# Side-chain swaps in a minibinder against a Streptomyces PRC-barrel protein

The target was a PRC-barrel domain-containing protein from Streptomyces, possibly represented here by a single domain.

Target sequence: MLFSEARGRPVIDLATAEAVGTISTCTLAGSPARITGLRLKAKGRARPEVDWDRIHAFGSDAVTVDAGDRIRDERDIEPSDPAHSRHDPLDKPVLAETGAGGGTLMDIDFDEATGEVRHLITTDGRITGDHLLEVGSYATIVTD

The site comprised the target's strand residues L95, A96, L133, E134 and I141, together with two loop segments, E97–G101 and G136–A139. The binder was 67 residues long, so every residue number above 67 belongs to the target.

Starting binder: SEEEVLEFMRDLAPVIIDRPDPSYDFEKKMRGAYKQVSKAMGLEDDPELQAEFEELLEIVKAIKAAQ

Predicted structure:
């Protein structure tokens, strides 16, 4: 499915039976190409983030998570936490490791059951997910 | 922009440095990528940018040597 189709879906924490927020963006990693987490829009200044491994079901009407106390605000993640190096890739440049341009990342085609990234959808076309190397603070890095 | 070139190179550095193959010439790869992205942005004759890149490259070389 496309990530743009998932954006805005409510996220329900099964541990509390409460809505945590709505899907805003995600984080990615390569090797293997996968969604690592969801970043949510919530009321006020809260910026909740849910790890992919806490997703119970990725439903068409809602996403359910069993996160409990594992829902973190992305602004509060400690520099020593592996999640601190995760970045939102959407609307940012795509570049090859050679420096060749790949356009802007517009959407992500992913498997809602596993989080596998099948394709990166860019302004320059589709890139197969197995070419994803890393998501940096500035750009998504791909292999040729 | 000059800052965008450097931001890209900072993002690229960990990708390149983590390659396990000892025959992988990470310095040549970083210089090639710098040359290509700076040329695409019209900055290939910018000595201040070149100096900033060389500083980044020296840091990357030091990190690799410590591994």
């Amino acid at each position: 499915m496309l990530f743009s189709e998932a954006r805005g879906r409510p996220v329900i924490d099964l541990a509390t039976a409460e809505a945590v927020g709505t899907i805003s963006t995600c984080t990615l990693a390569g090797s293997p190409a996968r969604i690592t987490g969801l970043r949510l829009k919530a009321k006020g200044r809260a910026r909740p983030e849910v790890d992919w491994d806490r997703i119970h079901a990725f439903g068409s009407d809602a996403v359910t998570v069993d996160a409990g106390d594992r829902i973190r605000d992305e602004r509060d993640i400690e520099p020593s936490d592996p999640a601190h190096s995760r970045h939102d890739p959407l609307d940012k440049p795509v570049l090859a490791e050679t420096g060749a341009g790949g356009g802007t990342l517009m959407d992500i085609d992913f498997d809602e059951a596993t989080g596998e990234v099948r394709h990166l959808i860019t302004t320059d076309g589709r890139i197969t997910g197995d070419h994803l190397l890393e998501v940096g603070s500035y750009a998504t890095i791909v292999t040729d | 922009s000059e800052e965008e070139v450097l931001e890209f190179m900072r993002d690229l550095a960990p990708v390149i440095i983590d390659r396990p193959d000892p025959s992988y010439d990470f310095e040549k790869k970083m210089r090639g990528a710098y040359k290509q992205v700076s040329k695409a942005m019209g900055l290939e004759d910018d000595p201040e940018l070149q100096a900033e890149f060389e500083e980044l490259l020296e840091i990357v070389k030091a990190i690799k040597a410590a591994q």

Initially, the binder's first helix presented E4, E7, F8, D11, L12 and V15 to the site. R19, in a loop, formed a salt bridge with target E97, while A33 and Q36 on the second helix lay against T98–A100. All structures and binding changes described here were computed by a predictive model, not measured experimentally. Each candidate was compared with the working design, the best one up to that point, and replaced it only if predicted binding improved.

## S1→G/K29→H

With S1→G/K29→H, predicted affinity rose, and both swaps entered the working design. Position 1, at the binder's N-terminus, had no lasting target contact as either serine or glycine. On the second helix, K29 had also lacked one, whereas H29 rested against target E97 and hydrogen-bonded to its backbone. Histidine was thus the likelier contributor, although this candidate could not separate the swaps.

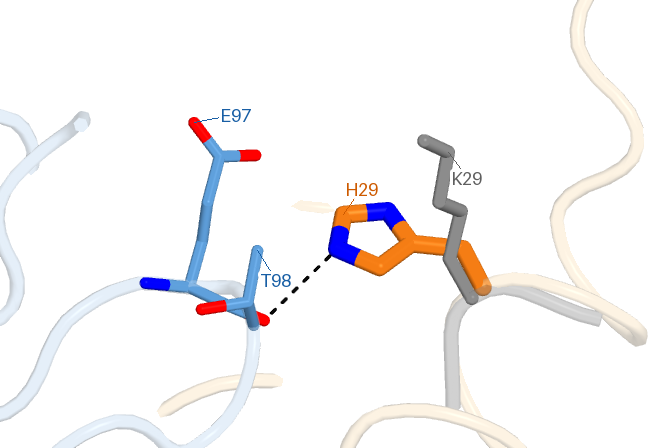
K29→H beside target E97 and T98, with the old side chain gray, the new one orange and target residues blue. Each close-up shows one of several predicted models, with close polar atoms joined by dashes; some don't hold up in repeat predictions, and the text doesn't count them.

## V15→N

Computed binding went down sharply with V15→N, and the binder could no longer be placed reliably. On the first helix, valine had lain against target L133 and E134. Asparagine is similar in size but polar, and burying its amide beside a leucine was probably unfavorable.

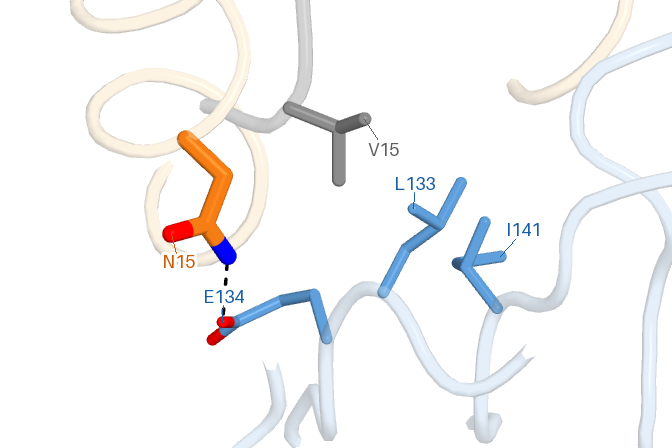
V15→N near target L133, E134 and I141.

## H29→P

H29→P greatly reduced predicted binding and left the complex without a dependable pose. Proline could not offer histidine's side-chain hydrogen bond to target E97. It also lacks the backbone NH used in helical hydrogen bonding, so it may have distorted the second helix.

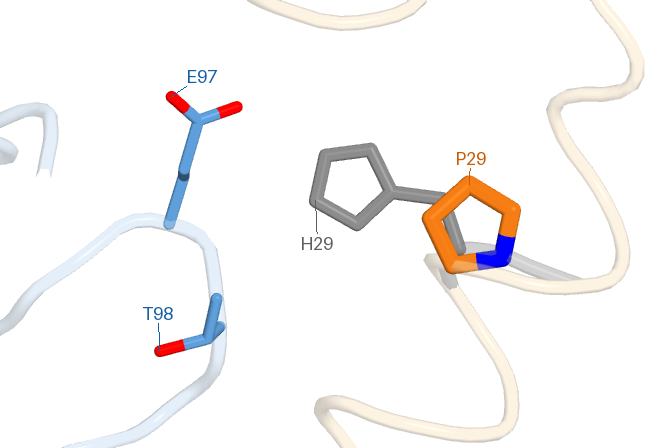
H29→P overlaid on the earlier design's pose, with target E97 and T98.

## F8→L

Predicted affinity fell with F8→L. From the first helix, the phenyl ring had reached target L95, G99, Y138 and I141, but leucine retained only L95. Binder L12 and V37 picked up hydrophobic contacts, while H29 lost its hold on E97 and D11 its contact with I141. The smaller side chain apparently underfilled the space, letting the interface shift.

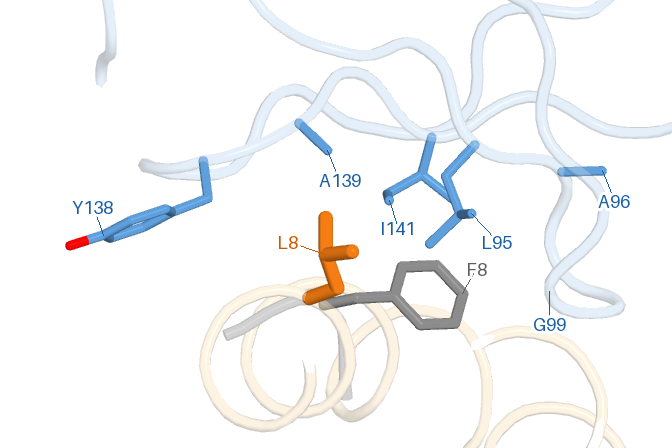
F8→L among target L95, G99, Y138 and I141.

## M41→Y

For M41→Y, predicted binding was reduced. Methionine, on the second helix, had only grazed target Y138, whereas the new tyrosine hydrogen-bonded to it. An added bond was therefore no guarantee of improvement, and the contacts did not explain the decline.

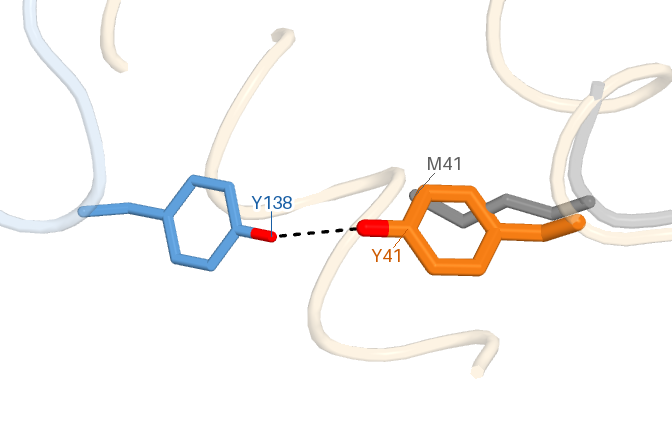
M41→Y next to target Y138.

## A40→E

A40→E raised predicted affinity and was carried forward. Alanine had made no persistent contact from this part of the second helix. The longer glutamate reached target A100 and hydrogen-bonded to the backbone of G101. A carboxylate is a good acceptor for an exposed backbone NH, which plausibly explained the gain.

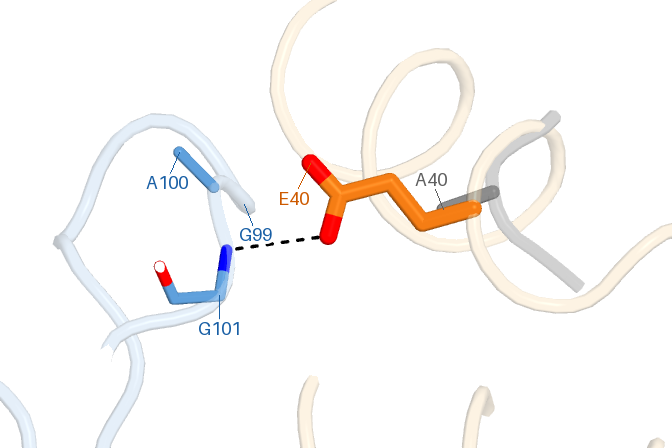
A40→E alongside target G99, A100 and G101.

## E4→H

Predicted binding was essentially unchanged by E4→H, so glutamate stayed. Both side chains leaned on target Y138 from the start of the first helix. Elsewhere, new contacts from binder L12, Q36 and M41 came with the loss of the D11–I141 contact and the E40–G101 hydrogen bond, changes that may have offset one another.

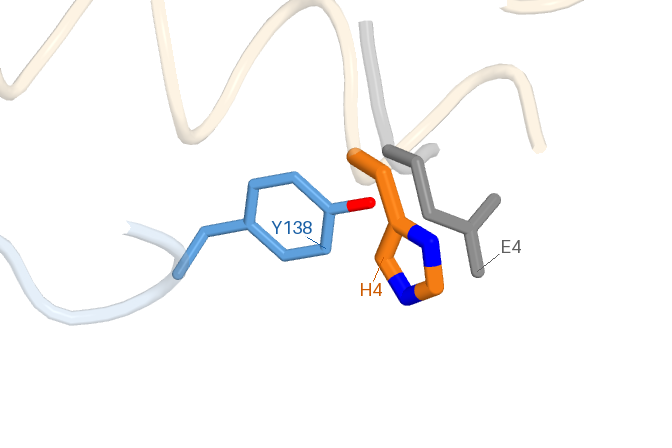
E4→H beside target Y138.

## D11→S

D11→S brought a steep fall in predicted affinity, and the binder's placement became uncertain. From the middle of the first helix, aspartate had hydrogen-bonded to the backbone of target S137, Y138 and A139, while touching G136, Y138 and I141. Serine is polar but shorter and uncharged, and its hydroxyl probably could not replace a carboxylate cradled by the loop.

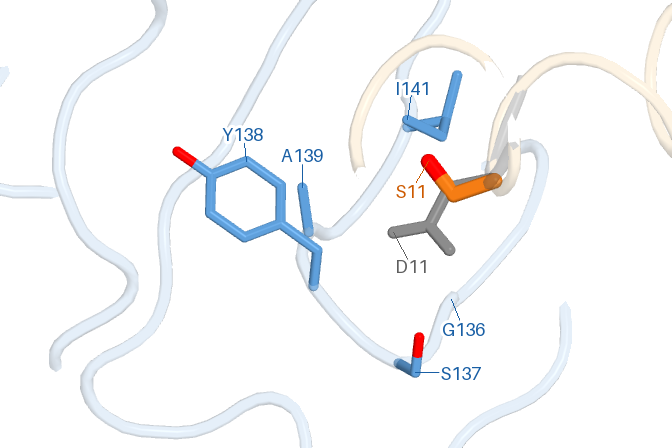
D11→S superimposed on the earlier design's pose, with target G136–A139 and I141.

## D11→L

With D11→L, computed binding went far down. Leucine resembles aspartate in shape, but its side chain cannot hydrogen-bond, and it kept only the contact with target I141. Binder E7 gained hydrogen bonds to S137, yet both E7 and F8 lost Y138, and E40 lost A100. Shape alone seemed insufficient at this position.

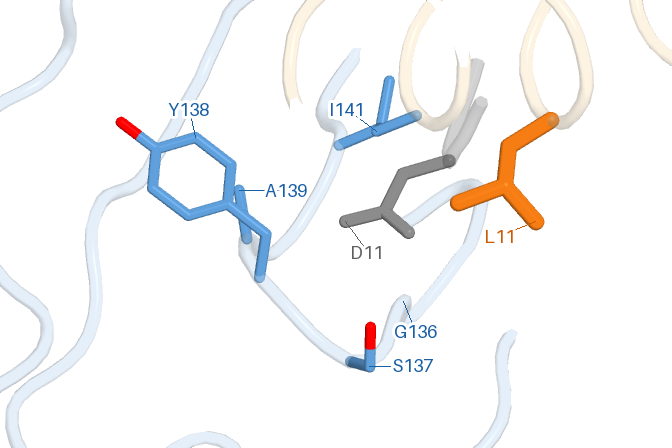
D11→L facing target G136–A139 and I141.

## H29→K

Restoring lysine through H29→K lowered predicted affinity. The contact with target E97 and the hydrogen bond to its backbone both disappeared, and lysine formed no stable salt bridge despite its complementary charge. Because G1 remained in place, this candidate showed that histidine contributed in its own right.

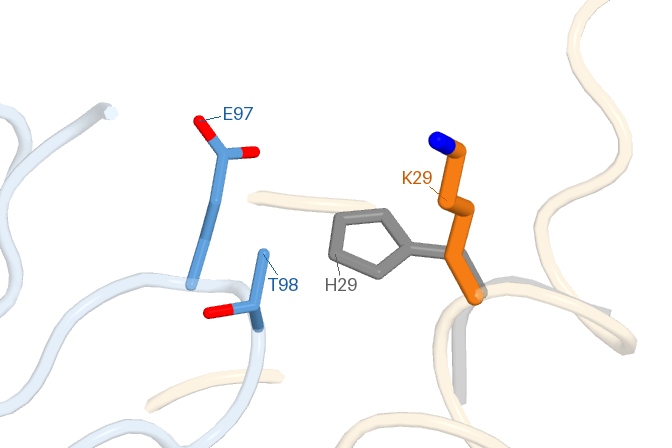
H29→K near target E97 and T98.

## D11→I/M41→W

Predicted binding was strongly reduced by D11→I/M41→W. Isoleucine touched target E134 and I141 but made none of aspartate's hydrogen bonds, while tryptophan reached P93 in place of methionine's faint contact with Y138. As with D11→L, binder E7 engaged S137, F8 lost Y138 and E40 lost A100. That resemblance implicated position 11, although tryptophan's share could not be separated.

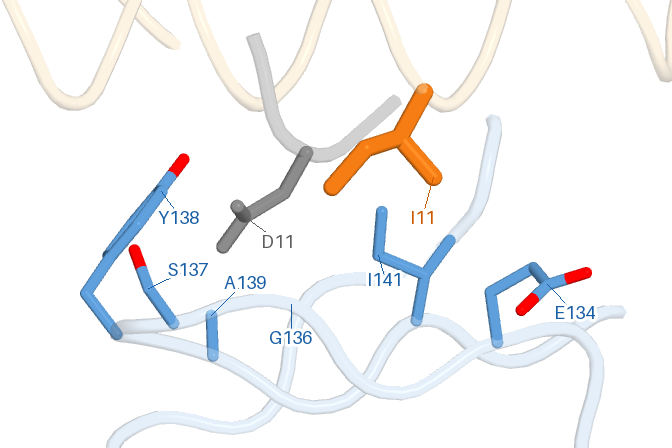
D11→I with target E134, G136–A139 and I141.

## E7→R

E7→R left predicted binding about the same and was not retained. On the first helix, arginine lay against target Y138 as glutamate had, and binder Q36 added a contact with A100. The tolerance of a reversed charge suggested that this contact relied on the side chain's aliphatic stem.

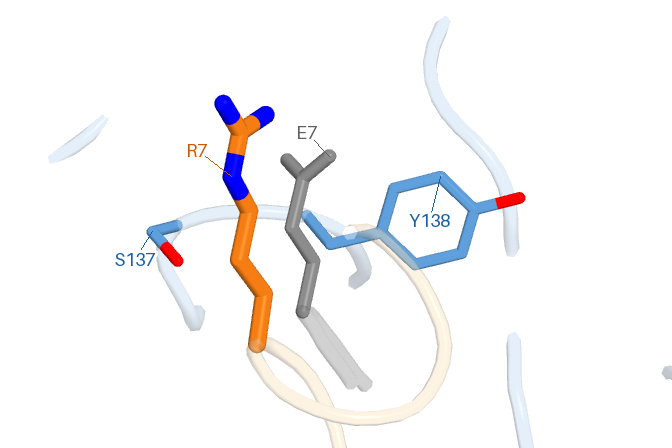
E7→R beside target S137 and Y138.

## L12→H/M41→I

Predicted affinity dropped steeply with L12→H/M41→I, and no trustworthy arrangement of the complex emerged. L12, on the first helix, had rested against target E97, while M41 had scarcely reached Y138. A polar ring might have fitted poorly at position 12, or a β-branched residue might have disturbed the second helix, but neither swap was tested alone.

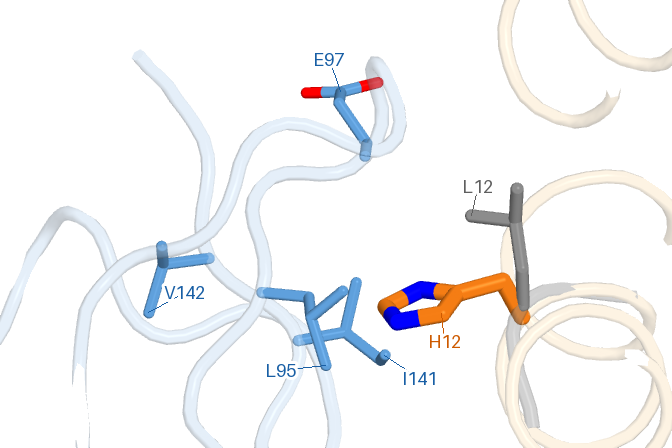
L12→H laid onto the earlier design's pose, with target L95, E97, I141 and V142.

## F8→Y

Computed binding went up with F8→Y, which joined the working design. Tyrosine preserved the ring's contacts with target L95, G99, Y138 and I141 and added hydrogen bonds to the backbone of A96, E97 and G99. Its hydroxyl can both donate and accept, so it probably satisfied polar groups in the loop at no cost to packing.

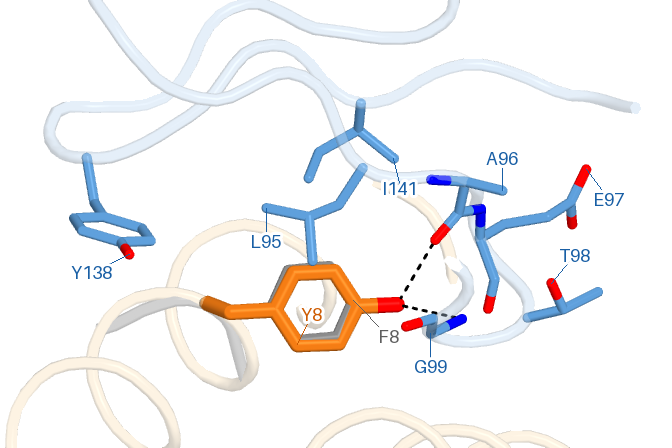
F8→Y among target L95–G99, Y138 and I141.

## Y8→D

Y8→D caused a large fall in predicted affinity, with no reliable pose remaining. Aspartate lacked the ring that had filled the space by target L95, Y138 and I141, and was probably too short to reach the backbone that tyrosine had bonded. It would also have put a charge in largely hydrophobic surroundings.

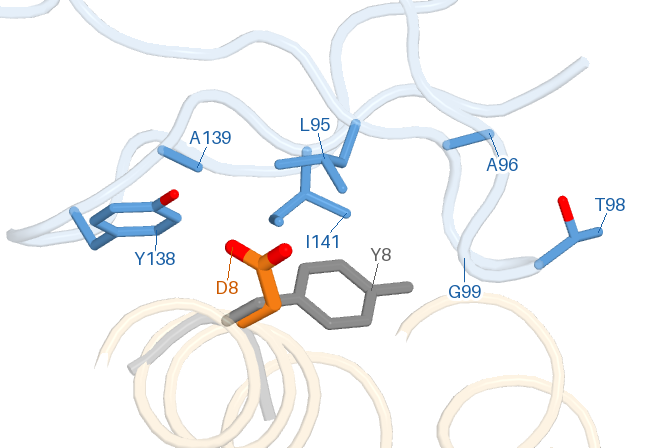
Y8→D overlaid on the earlier design's pose, with target L95, G99, Y138 and I141.

## D11→P

For D11→P, predicted binding was much reduced, and the model could not settle the binder on the target. Proline removed the carboxylate that had bonded the S137–A139 backbone and the S137 side chain, and may also have kinked the first helix. Loss of the carboxylate was common to every replacement here, making it the simplest explanation.

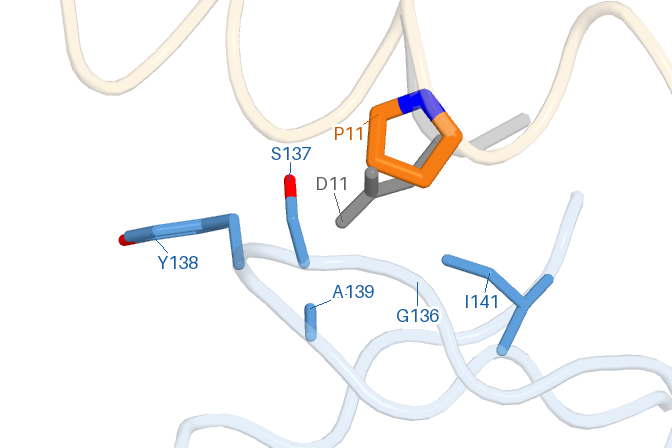
D11→P superimposed on the earlier design's pose, with target G136–A139 and I141.

## E4→H in the Y8 background

Repeated with Y8 present, E4→H left predicted affinity level and was not kept. Histidine took over glutamate's contact with target Y138, and the other contacts held. This peripheral position appeared not to require a negative charge.

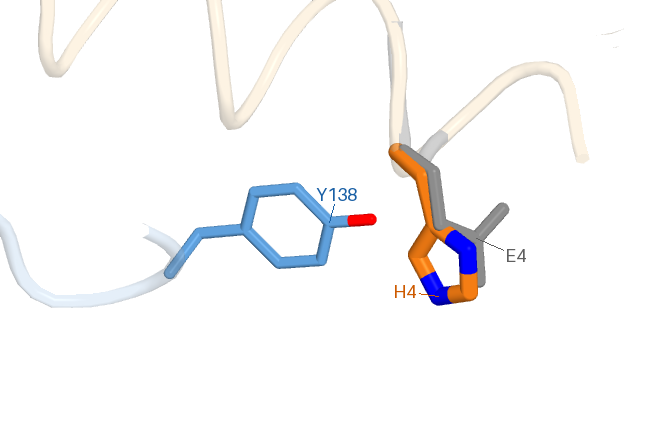
E4→H against target Y138.

## P14→V/Q36→N

Computed binding went down with P14→V/Q36→N. On the first helix, valine only brushed target E134, as proline had. On the second, glutamine had covered T98 and G99, whereas the shorter asparagine touched G99 and hydrogen-bonded to the T98 backbone. Binder V15 gained I141, but V37 lost G99. Looser packing along this loop may have outweighed the new bond, though neither swap could be singled out.

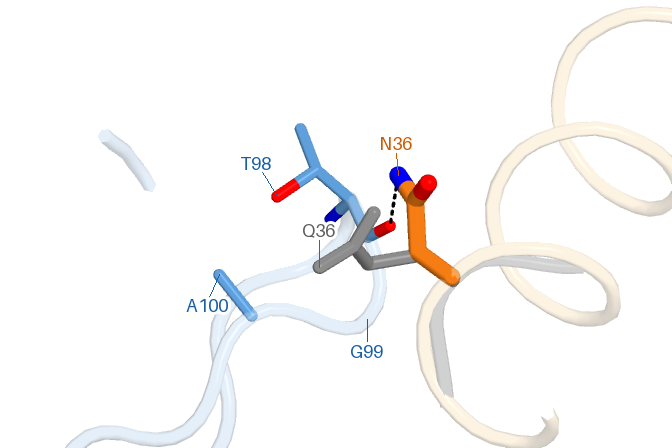
Q36→N alongside target T98, G99 and A100.

## The resulting design and the target's preferences

The best design carried S1→G/F8→Y/K29→H/A40→E. Its predicted binding was greatly improved over the start, and its interface was modelled with confidence.

Final binder: GEEEVLEYMRDLAPVIIDRPDPSYDFEKHMRGAYKQVSKEMGLEDDPELQAEFEELLEIVKAIKAAQ

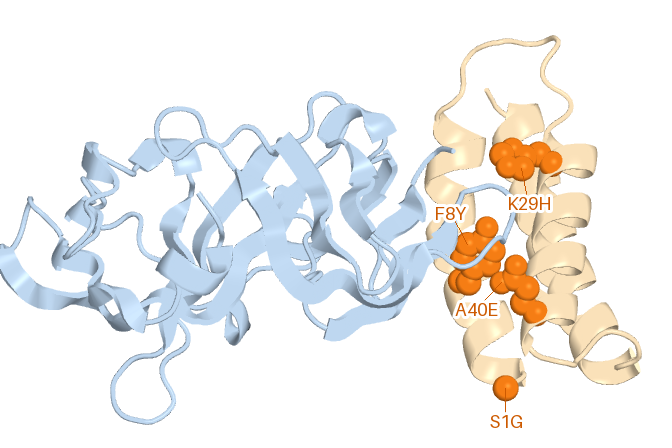
The whole final complex, with the target pale blue, the binder pale orange and the side chains that differ from the start as orange spheres.

The predictions favored a first helix anchored by D11, Y8 and V15. Position 11 needed a carboxylate against the target's S137–A139 backbone, position 8 an aromatic ring between L95, Y138 and I141, preferably with a hydroxyl reaching the A96–G99 backbone, and position 15 a nonpolar side chain by L133. On the second helix, they favored H29 and E40, which bonded the backbone of target E97 and G101. Like D11 and Y8, these suited a site rich in accessible main-chain groups.

Binder positions 4 and 7 tolerated the charge changes tried. L12, P14 and Q36 seemed worth keeping, although the evidence came only from paired swaps, and the R19–E97 salt bridge went untested. The predictions argued against replacing D11, shrinking the ring at position 8, putting a polar amide at 15 or tyrosine at 41, and introducing proline at the helical contact positions.